Interviewer: The target is a type III secretion system chaperone from Pseudomonas chlororaphis, and the binder is an antibody Fv made of a VH and a VL chain.

Target: MSITHSVLRQLSSQSGLPGLAFDDSGLCQLRVDDLKLALYDNHALNCLTLLCELPTLPAHAPDPSTHARLALTYQFKALHEDMPIIGLNSPSNTLVAMQHLPLTQLSIERLSQAIGALIDWSNNWESELAALESASDAPRPHSYV

Starting design: VH: DVQLQESGPSLVKPSQTLSLTCSVTGDSVYFSRWSWIRKFPGNRLEYMGYVLLGDDTYYNPSLKSRISITRDTSKNQYYLDLNSVTTEDTATYYCANLRRAYWGQGTLVTVSA VL: DIVLTQSPATLSVTPGNSVSLSCRASQSIGHNLHWYQQKSHESPRLLIKYVIMLMSGIPSRFSGSGSGTDFTLSINSVETEDFGMYFCQQSKSYPYTFGGGTKLEIK

Folding the sequences together gives this model.
Amino acid sequence: MSITHSVLRQLSSQSGLPGLAFDDSGLCQLRVDDLKLALYDNHALNCLTLLCELPTLPAHAPDPSTHARLALTYQFKALHEDMPIIGLNSPSNTLVAMQHLPLTQLSIERLSQAIGALIDWSNNWESELAALESASDAPRPHSYV
Amino acid sequence: DVQLQESGPSLVKPSQTLSLTCSVTGDSVYFSRWSWIRKFPGNRLEYMGYVLLGDDTYYNPSLKSRISITRDTSKNQYYLDLNSVTTEDTATYYCANLRRAYWGQGTLVTVSA
Amino acid sequence: DIVLTQSPATLSVTPGNSVSLSCRASQSIGHNLHWYQQKSHESPRLLIKYVIMLMSGIPSRFSGSGSGTDFTLSINSVETEDFGMYFCQQSKSYPYTFGGGTKLEIK
């Protein structure tokens, strides 16, 4: 039994959610609050990969390029932090945060900490979206000079 | 649909421990910050603390070491214990998931001799 | 702790008029400010998160603005169902804190 399967079984036991298992694609889907998370049994990198769909702005502004620019900007701004990698899932046009957990350091405690950190990161992402929306909608004082 | 409901005694004597239960349906108490918040007479709200997955906790320093927040995933409940209460702990106590914007109905706890 | 100061403490208004409620933070909290409504004998109800994000099911007559230390909740054309207490709450740092509230009452 692999360590990723062992950790997933421990998570199922501790959370009280029966039947957490990887599907045929190596994914186990979770919902944490309003967040769509998945665990990926990543054999290519010898890790457990945590995936989370990021929230978007309200529907009045379906501009994925603006969100992508924000994500790229934010990722570089946080260069010195252990933050998730942000990618675009092109078929669904959604931004996805990704965190790799190496098998050599994998435990239920490490997974739990990573999920908690991702929740915090998602809250900060929502704050950044609000700041972006406020700047575009706020009455400007006089234009440049 | 997620529902939170507080239960416990409505009257507690000074110096005793106030113990409350939050019963949660429609979501797991393992995954998320599950909080306790209280509202004093006069409408002042105080954030008391949370429990998070892996039994991580945060407690408001104003409550010092008097507070304990725990959970039981098999019953899908989480708990507040507040030790050494005084009449100044008289308040309406709410359990809440602030990220989901879910609040219990609140339970008034009176501390008096 | 970050102190949130709400003003006015009480606001009397005739239905149909518009009002603005103020919340000021003791230090910058960016956009980490949320607005709650609490009617008598009810639990708090989140109206707006992150200054401007209207929660699902909340009427569009509610809106928020501000950043940093000064924030405003606006209600255009107040309806009778809007009377009650309004609280701001910051999530910049723990402990989260709440304002002292503004009571919106019928004139």

Every structure here is a computed model, and each change in binding is a model's score of a predicted interface, not a laboratory measurement. The first design carries VH Tyr30→Asp, in CDR-H1. How does it fare?

Designer: It is a far poorer predicted binder than the baseline, which at this point is the starting design. Residues are counted straight along each chain. VH Tyr30 packs against the target's Leu11, Gln14 and Ser15 and hydrogen-bonds to Gln14 and Ser112. With Asp30 the model finds no placement it trusts, so there are no new contacts to read. A likely reason is that a short, charged side chain cannot replace the broad contact of an aromatic ring. Tyr30 stays.

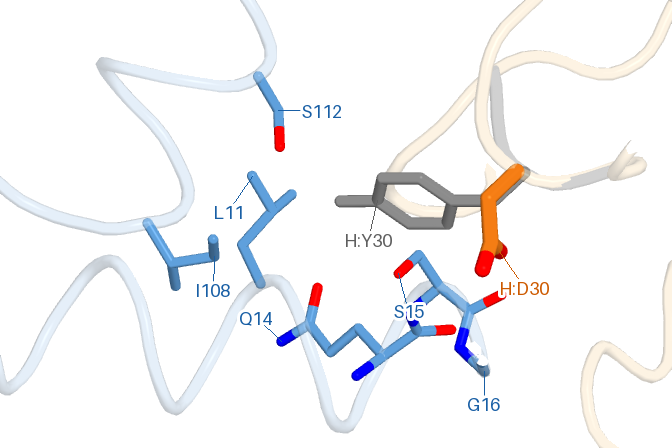
VH Tyr30→Asp laid onto the earlier pose, with the old side chain in gray, the new one in orange and target residues including Leu11, Gln14, Ser15 and Ser112 in blue. Here and below, any dashes link polar atoms that lie close in one sampled model; the text goes by what most predictions agree on, which may be fewer bonds.

Interviewer: Next is VH Asp56→Asn in CDR-H2, which swaps an acid for its neutral amide.

Designer: This one is a better predicted binder, and it becomes the baseline. Asp56 has no lasting contact with the target, while Asn56 only grazes the target's Ser112 and Gln113. Over on the light chain, VL Met53 packs on the target's Leu57 instead of Leu129. Contacts this thin don't explain the gain; losing a negative charge may matter more than anything the amide touches, but that is an inference.

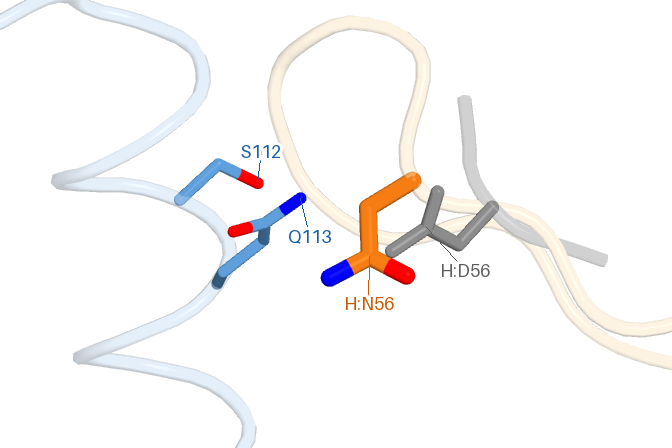
VH Asp56→Asn beside the target's Ser112 and Gln113.

Interviewer: Now three replacements together: VH Phe31→Ile + VH Leu52→Phe + VL Tyr94→Arg. They fall in CDR-H1, CDR-H2 and CDR-L3.

Designer: Together they make a better predicted binder, and all three are carried forward. Phe31 packs on the target's Leu11, Ser15, Leu17, Leu30 and Val32. Ile31 covers less, keeping Ser15, Leu17 and Val32, but its backbone pairs with that of Asp33. Leu52 makes only light contact with the target's Ser112, Gly116 and Ile119, whereas Phe52 packs on Ile115 and Ile119. VL Tyr94 has no steady partner, and Arg94 forms a salt bridge with the target's Asp120.

The neighbors adjust too. VH Tyr30 leaves Leu11 and Gln14 for Asp33, and VH Leu53 now packs on Leu11 and Ser15. More greasy contact and a new charge pair are plausible reasons for the gain, but the design cannot say which replacement earns it.

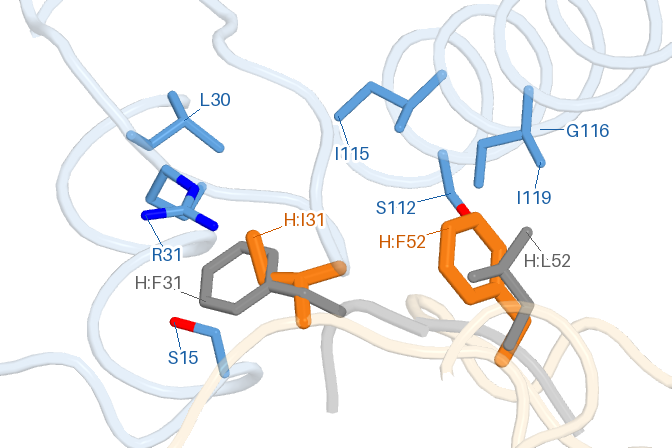
VH Phe31→Ile and VH Leu52→Phe near the target's Ser15, Leu30, Ile115 and Ile119.

Interviewer: The following design returns to that CDR-H2 position with VH Phe52→Ser.

Designer: It is a far poorer predicted binder, so Phe52 stays. Phe52 lies against the target's Ile115 and Ile119, and with Ser52 the model no longer settles on a trustworthy arrangement. Serine is small and polar, so it probably cannot fill the space an aromatic ring occupies beside two isoleucines.

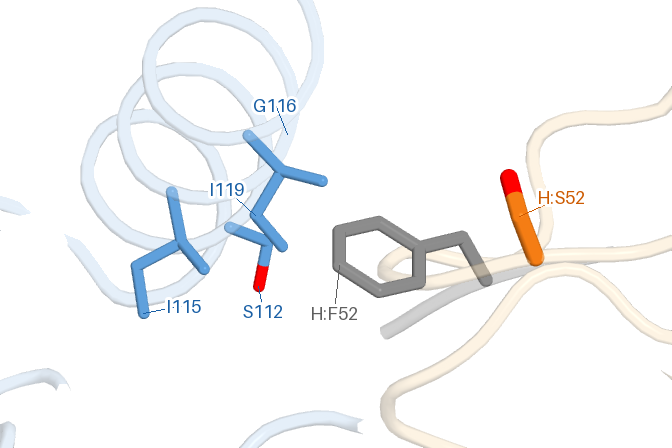
VH Phe52→Ser beside the target's Ile115, Gly116 and Ile119.

Interviewer: Over to the light chain, with VL Leu54→Tyr in CDR-L2.

Designer: Its predicted binding is about level with the baseline, which stays as it is. Leu54 only brushes the target's His142 and Tyr144. Tyr54 does more, packing on Arg140 and Pro141 while its backbone pairs with that of Tyr144. Meanwhile, VH Tyr30 loses its packing on Asp33. The added contacts may simply be worth little here, or be offset by that loss.

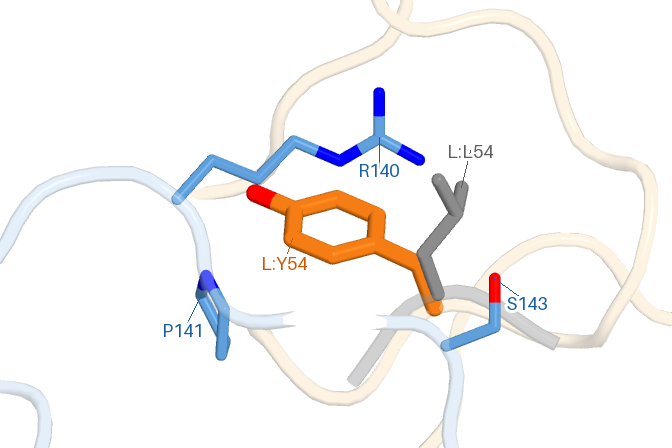
VL Leu54→Tyr near the target's Arg140, Pro141 and Ser143.

Interviewer: Back in CDR-H1, there is VH Ser32→Asp.

Designer: That makes a poorer predicted binder, and Ser32 is kept. Ser32 hydrogen-bonds to the target's Asp33. Asp32 still hydrogen-bonds to that residue's backbone, but it places one negative charge close to another, and repulsion is the likely cost. Several contacts shift as well: VH Arg33 no longer packs on the target's Gly116, and VH Arg71 loses its hydrogen bond to the backbone of Gln14.

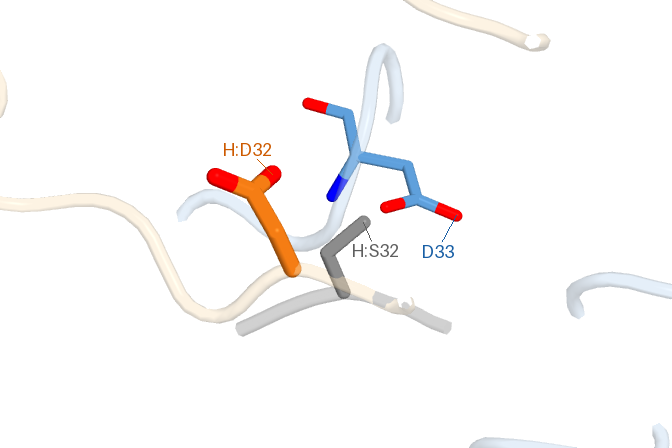
VH Ser32→Asp facing the target's Asp33.

Interviewer: What about VH Arg100→Ala, in CDR-H3?

Designer: The prediction hardly moves, and the baseline stands. Arg100 packs on the target's Asp33, and Ala100 reaches nothing steadily. Elsewhere the changes are mixed. VH Phe52 adds packing on Gly116, while VH Thr73 loses its hydrogen bond to the backbone of Gln14 and the backbone of VH Leu53 loses its bond to Ser112. The inference is that Arg100's contact adds little, even though it is a positive residue beside an acidic one.

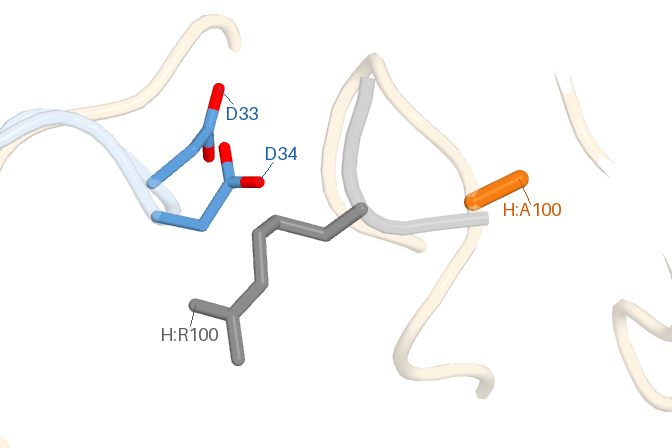
VH Arg100→Ala near the target's Asp33 and Asp34.

Interviewer: Another combination: VH Phe52→Val + VH Arg99→Phe + VL Leu54→His, in CDR-H2, CDR-H3 and CDR-L2.

Designer: This is a far poorer predicted binder, and none of the three is kept. In the baseline, Arg99 forms salt bridges with the target's Asp34 and Glu126, hydrogen-bonds to Asn123, and packs on Asp33 and Leu35. Phe52 packs on Ile115 and Ile119, and VL Leu54 makes only slight contact. The model trusts no placement for any of the new side chains. Phenylalanine cannot form Arg99's salt bridges, which may be much of the problem, but the three effects cannot be separated.

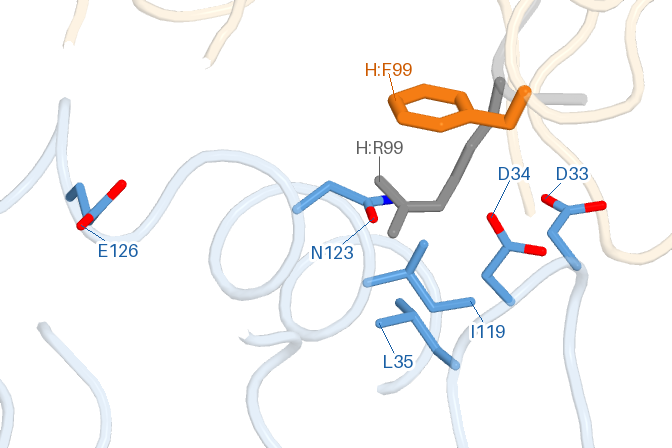
VH Arg99→Phe among the target's Asp33, Asp34, Asn123 and Glu126.

Interviewer: Arg99 changes again in VH Ser32→Gly + VH Arg99→Leu + VL Leu54→Ile.

Designer: Again the result is a far poorer predicted binder, and the baseline holds. Leu99 keeps only the packing on the target's Asp33, so both salt bridges and the bond to Asn123 are gone. Gly32 merely grazes Asp33 where Ser32 hydrogen-bonds to it, and VL Ile54 has no steady contact. The whole binder also sits differently on the target, with VH Tyr30 back on Leu11 and Gln14. Lost charge pairing is a reasonable suspect, though this design doesn't isolate it.

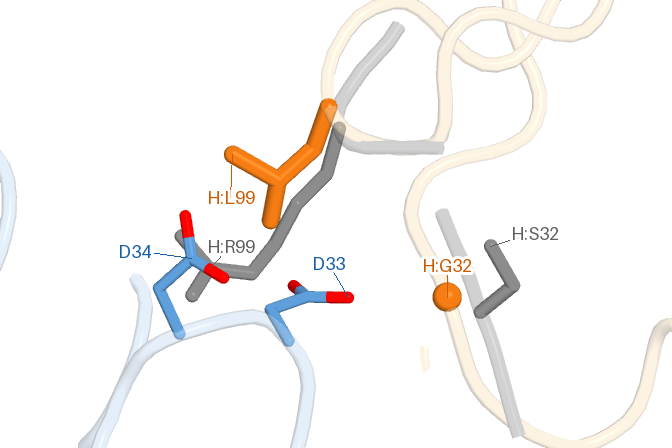
VH Arg99→Leu and VH Ser32→Gly near the target's Asp33 and Asp34, with the old binder laid onto the new pose.

Interviewer: The next three are VH Ile31→Leu + VH Gly54→Val + VL Ile52→Thr, in CDR-H1, CDR-H2 and CDR-L2.

Designer: As a set they are about an even match for the baseline in predicted binding, and they are not carried forward. Leu31 packs on the target's Ser15, Leu17 and Leu30, but loses the backbone pairing with Asp33. Gly54 offers a backbone hydrogen bond to Gln14, which Val54 exchanges for packing on Gln14, Ile108 and Ser112. VL Ile52 packs on Ala130 and Glu133, while Thr52 barely reaches Ser134. Gains and losses may cancel, but the set cannot show how each replacement behaves alone.

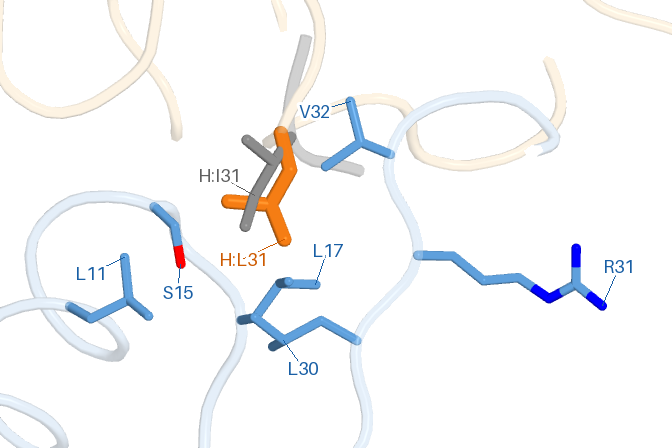
VH Ile31→Leu near the target's Ser15, Leu17, Leu30 and Val32.

Interviewer: Then a single light-chain replacement in CDR-L2, VL Met53→Leu.

Designer: There is no real difference in predicted binding, so Met53 remains. Met53 packs on the target's Leu129, Ala130 and Tyr144, and Leu53 packs on Leu57 instead. Both side chains are greasy and similar in size, which may be why the swap is tolerated.

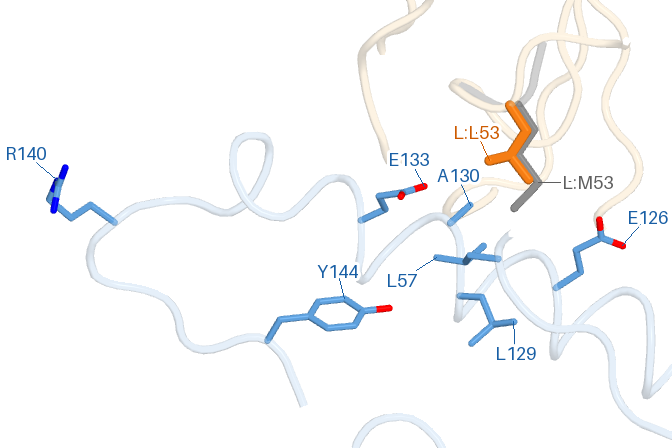
VL Met53→Leu near the target's Leu57, Leu129, Ala130 and Tyr144.

Interviewer: VH position 56 comes up again, this time as Asn56→Ser.

Designer: Predicted binding is essentially unchanged, and Asn56 stays. Its light touch on the target's Ser112 and Gln113 disappears, and Ser56 has no steady contact. Both residues are neutral, which fits the idea that what matters here is being rid of the aspartate's charge.

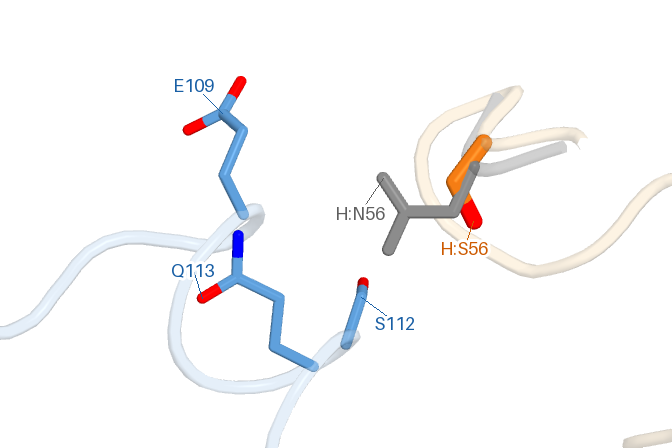
VH Asn56→Ser near the target's Glu109, Ser112 and Gln113.

Interviewer: Three heavy-chain replacements come next: VH Ser32→Glu + VH Arg33→Val + VH Arg100→Lys.

Designer: They give a poorer predicted binder, and all three are dropped. Arg33 forms a salt bridge with the target's Asp120, packs on Gly116 and hydrogen-bonds to its backbone. Val33 has only a backbone hydrogen bond to Asp33. Glu32 makes little contact with Asp33, and Lys100 still packs on it. Losing a positive charge and adding a negative one both look unhelpful near these acids, but their shares can't be told apart.

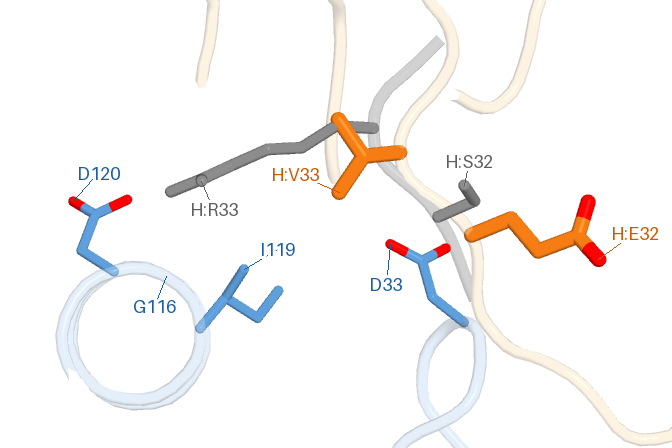
VH Arg33→Val and VH Ser32→Glu near the target's Asp33, Gly116 and Asp120.

Interviewer: And VH Arg33→Met on its own?

Designer: This too is a poorer predicted binder, so Arg33 stays. Met33 packs on the target's Ile119 but gives up the salt bridge with Asp120 and both contacts with Gly116. Methionine carries no charge, and its greasy contact apparently doesn't make up for that. VL Arg94 also pairs with Asp120 in the baseline, yet it doesn't seem to cover for the loss.

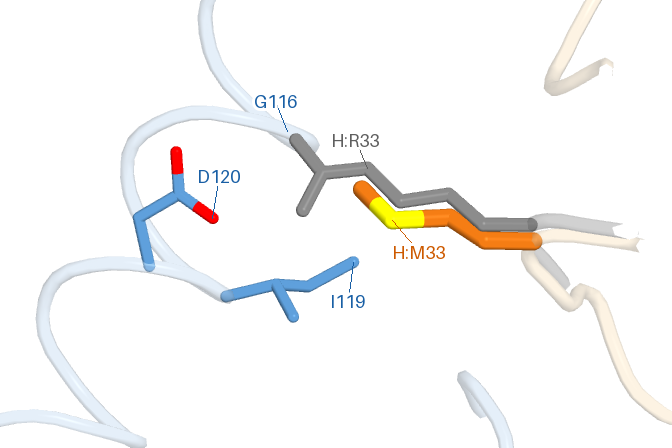
VH Arg33→Met near the target's Gly116, Ile119 and Asp120.

Interviewer: That leaves VL Ile52→Val in CDR-L2.

Designer: It is on a par with the baseline as a predicted binder, and Ile52 is kept. Val52 packs on the same target residues, Ala130 and Glu133. The two side chains differ little in size and are equally nonpolar, so a flat result is unsurprising.

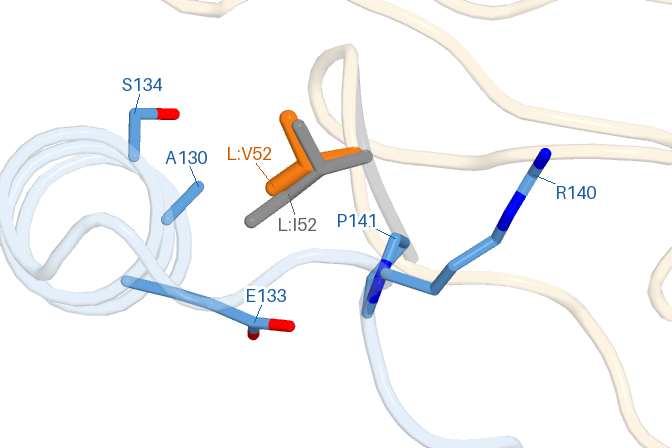
VL Ile52→Val beside the target's Ala130 and Glu133.

Interviewer: Which design stands at the end?

Designer: The best is the one with VH Asp56→Asn + VH Phe31→Ile + VH Leu52→Phe + VL Tyr94→Arg. It is a far better predicted binder than the starting design, and the model is confident in its interface.

Final design: VH: DVQLQESGPSLVKPSQTLSLTCSVTGDSVYISRWSWIRKFPGNRLEYMGYVFLGDNTYYNPSLKSRISITRDTSKNQYYLDLNSVTTEDTATYYCANLRRAYWGQGTLVTVSA VL: DIVLTQSPATLSVTPGNSVSLSCRASQSIGHNLHWYQQKSHESPRLLIKYVIMLMSGIPSRFSGSGSGTDFTLSINSVETEDFGMYFCQQSKSRPYTFGGGTKLEIK

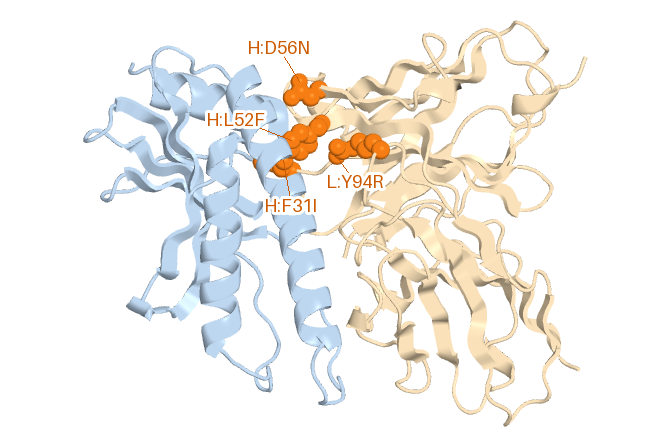
The whole final complex, with the target in pale blue, the binder in pale orange and the side chains that differ from the start as orange spheres.

Interviewer: So what does this target want from a binder?

Designer: The predictions favor positive charge facing its acids. VH Arg33, which pairs with the target's Asp120, has the clearest support, since methionine alone is poorer there. VH Arg99, which pairs with Asp34 and Glu126, looks just as important, but it is only ever replaced alongside other residues. VL Arg94 arrives in a favorable set and is never tested alone. Not every arginine counts, as VH Arg100 can become alanine at little predicted cost.

They also favor a large aromatic at VH 52, against Ile115 and Ile119, and tyrosine rather than aspartate at VH 30. VH 32 suits a small, neutral serine that can hydrogen-bond to Asp33; aspartate is poorer there, and glutamate appears only in a poorer set. At VH 56, asparagine and serine do equally well, and both are preferable to aspartate.

The light chain's CDR-L2 is more forgiving. Valine at VL 52, leucine at VL 53 and tyrosine at VL 54 each leave the prediction about level. What to avoid, then, is extra negative charge near Asp33, a small polar residue at VH 52, and the loss of Arg33.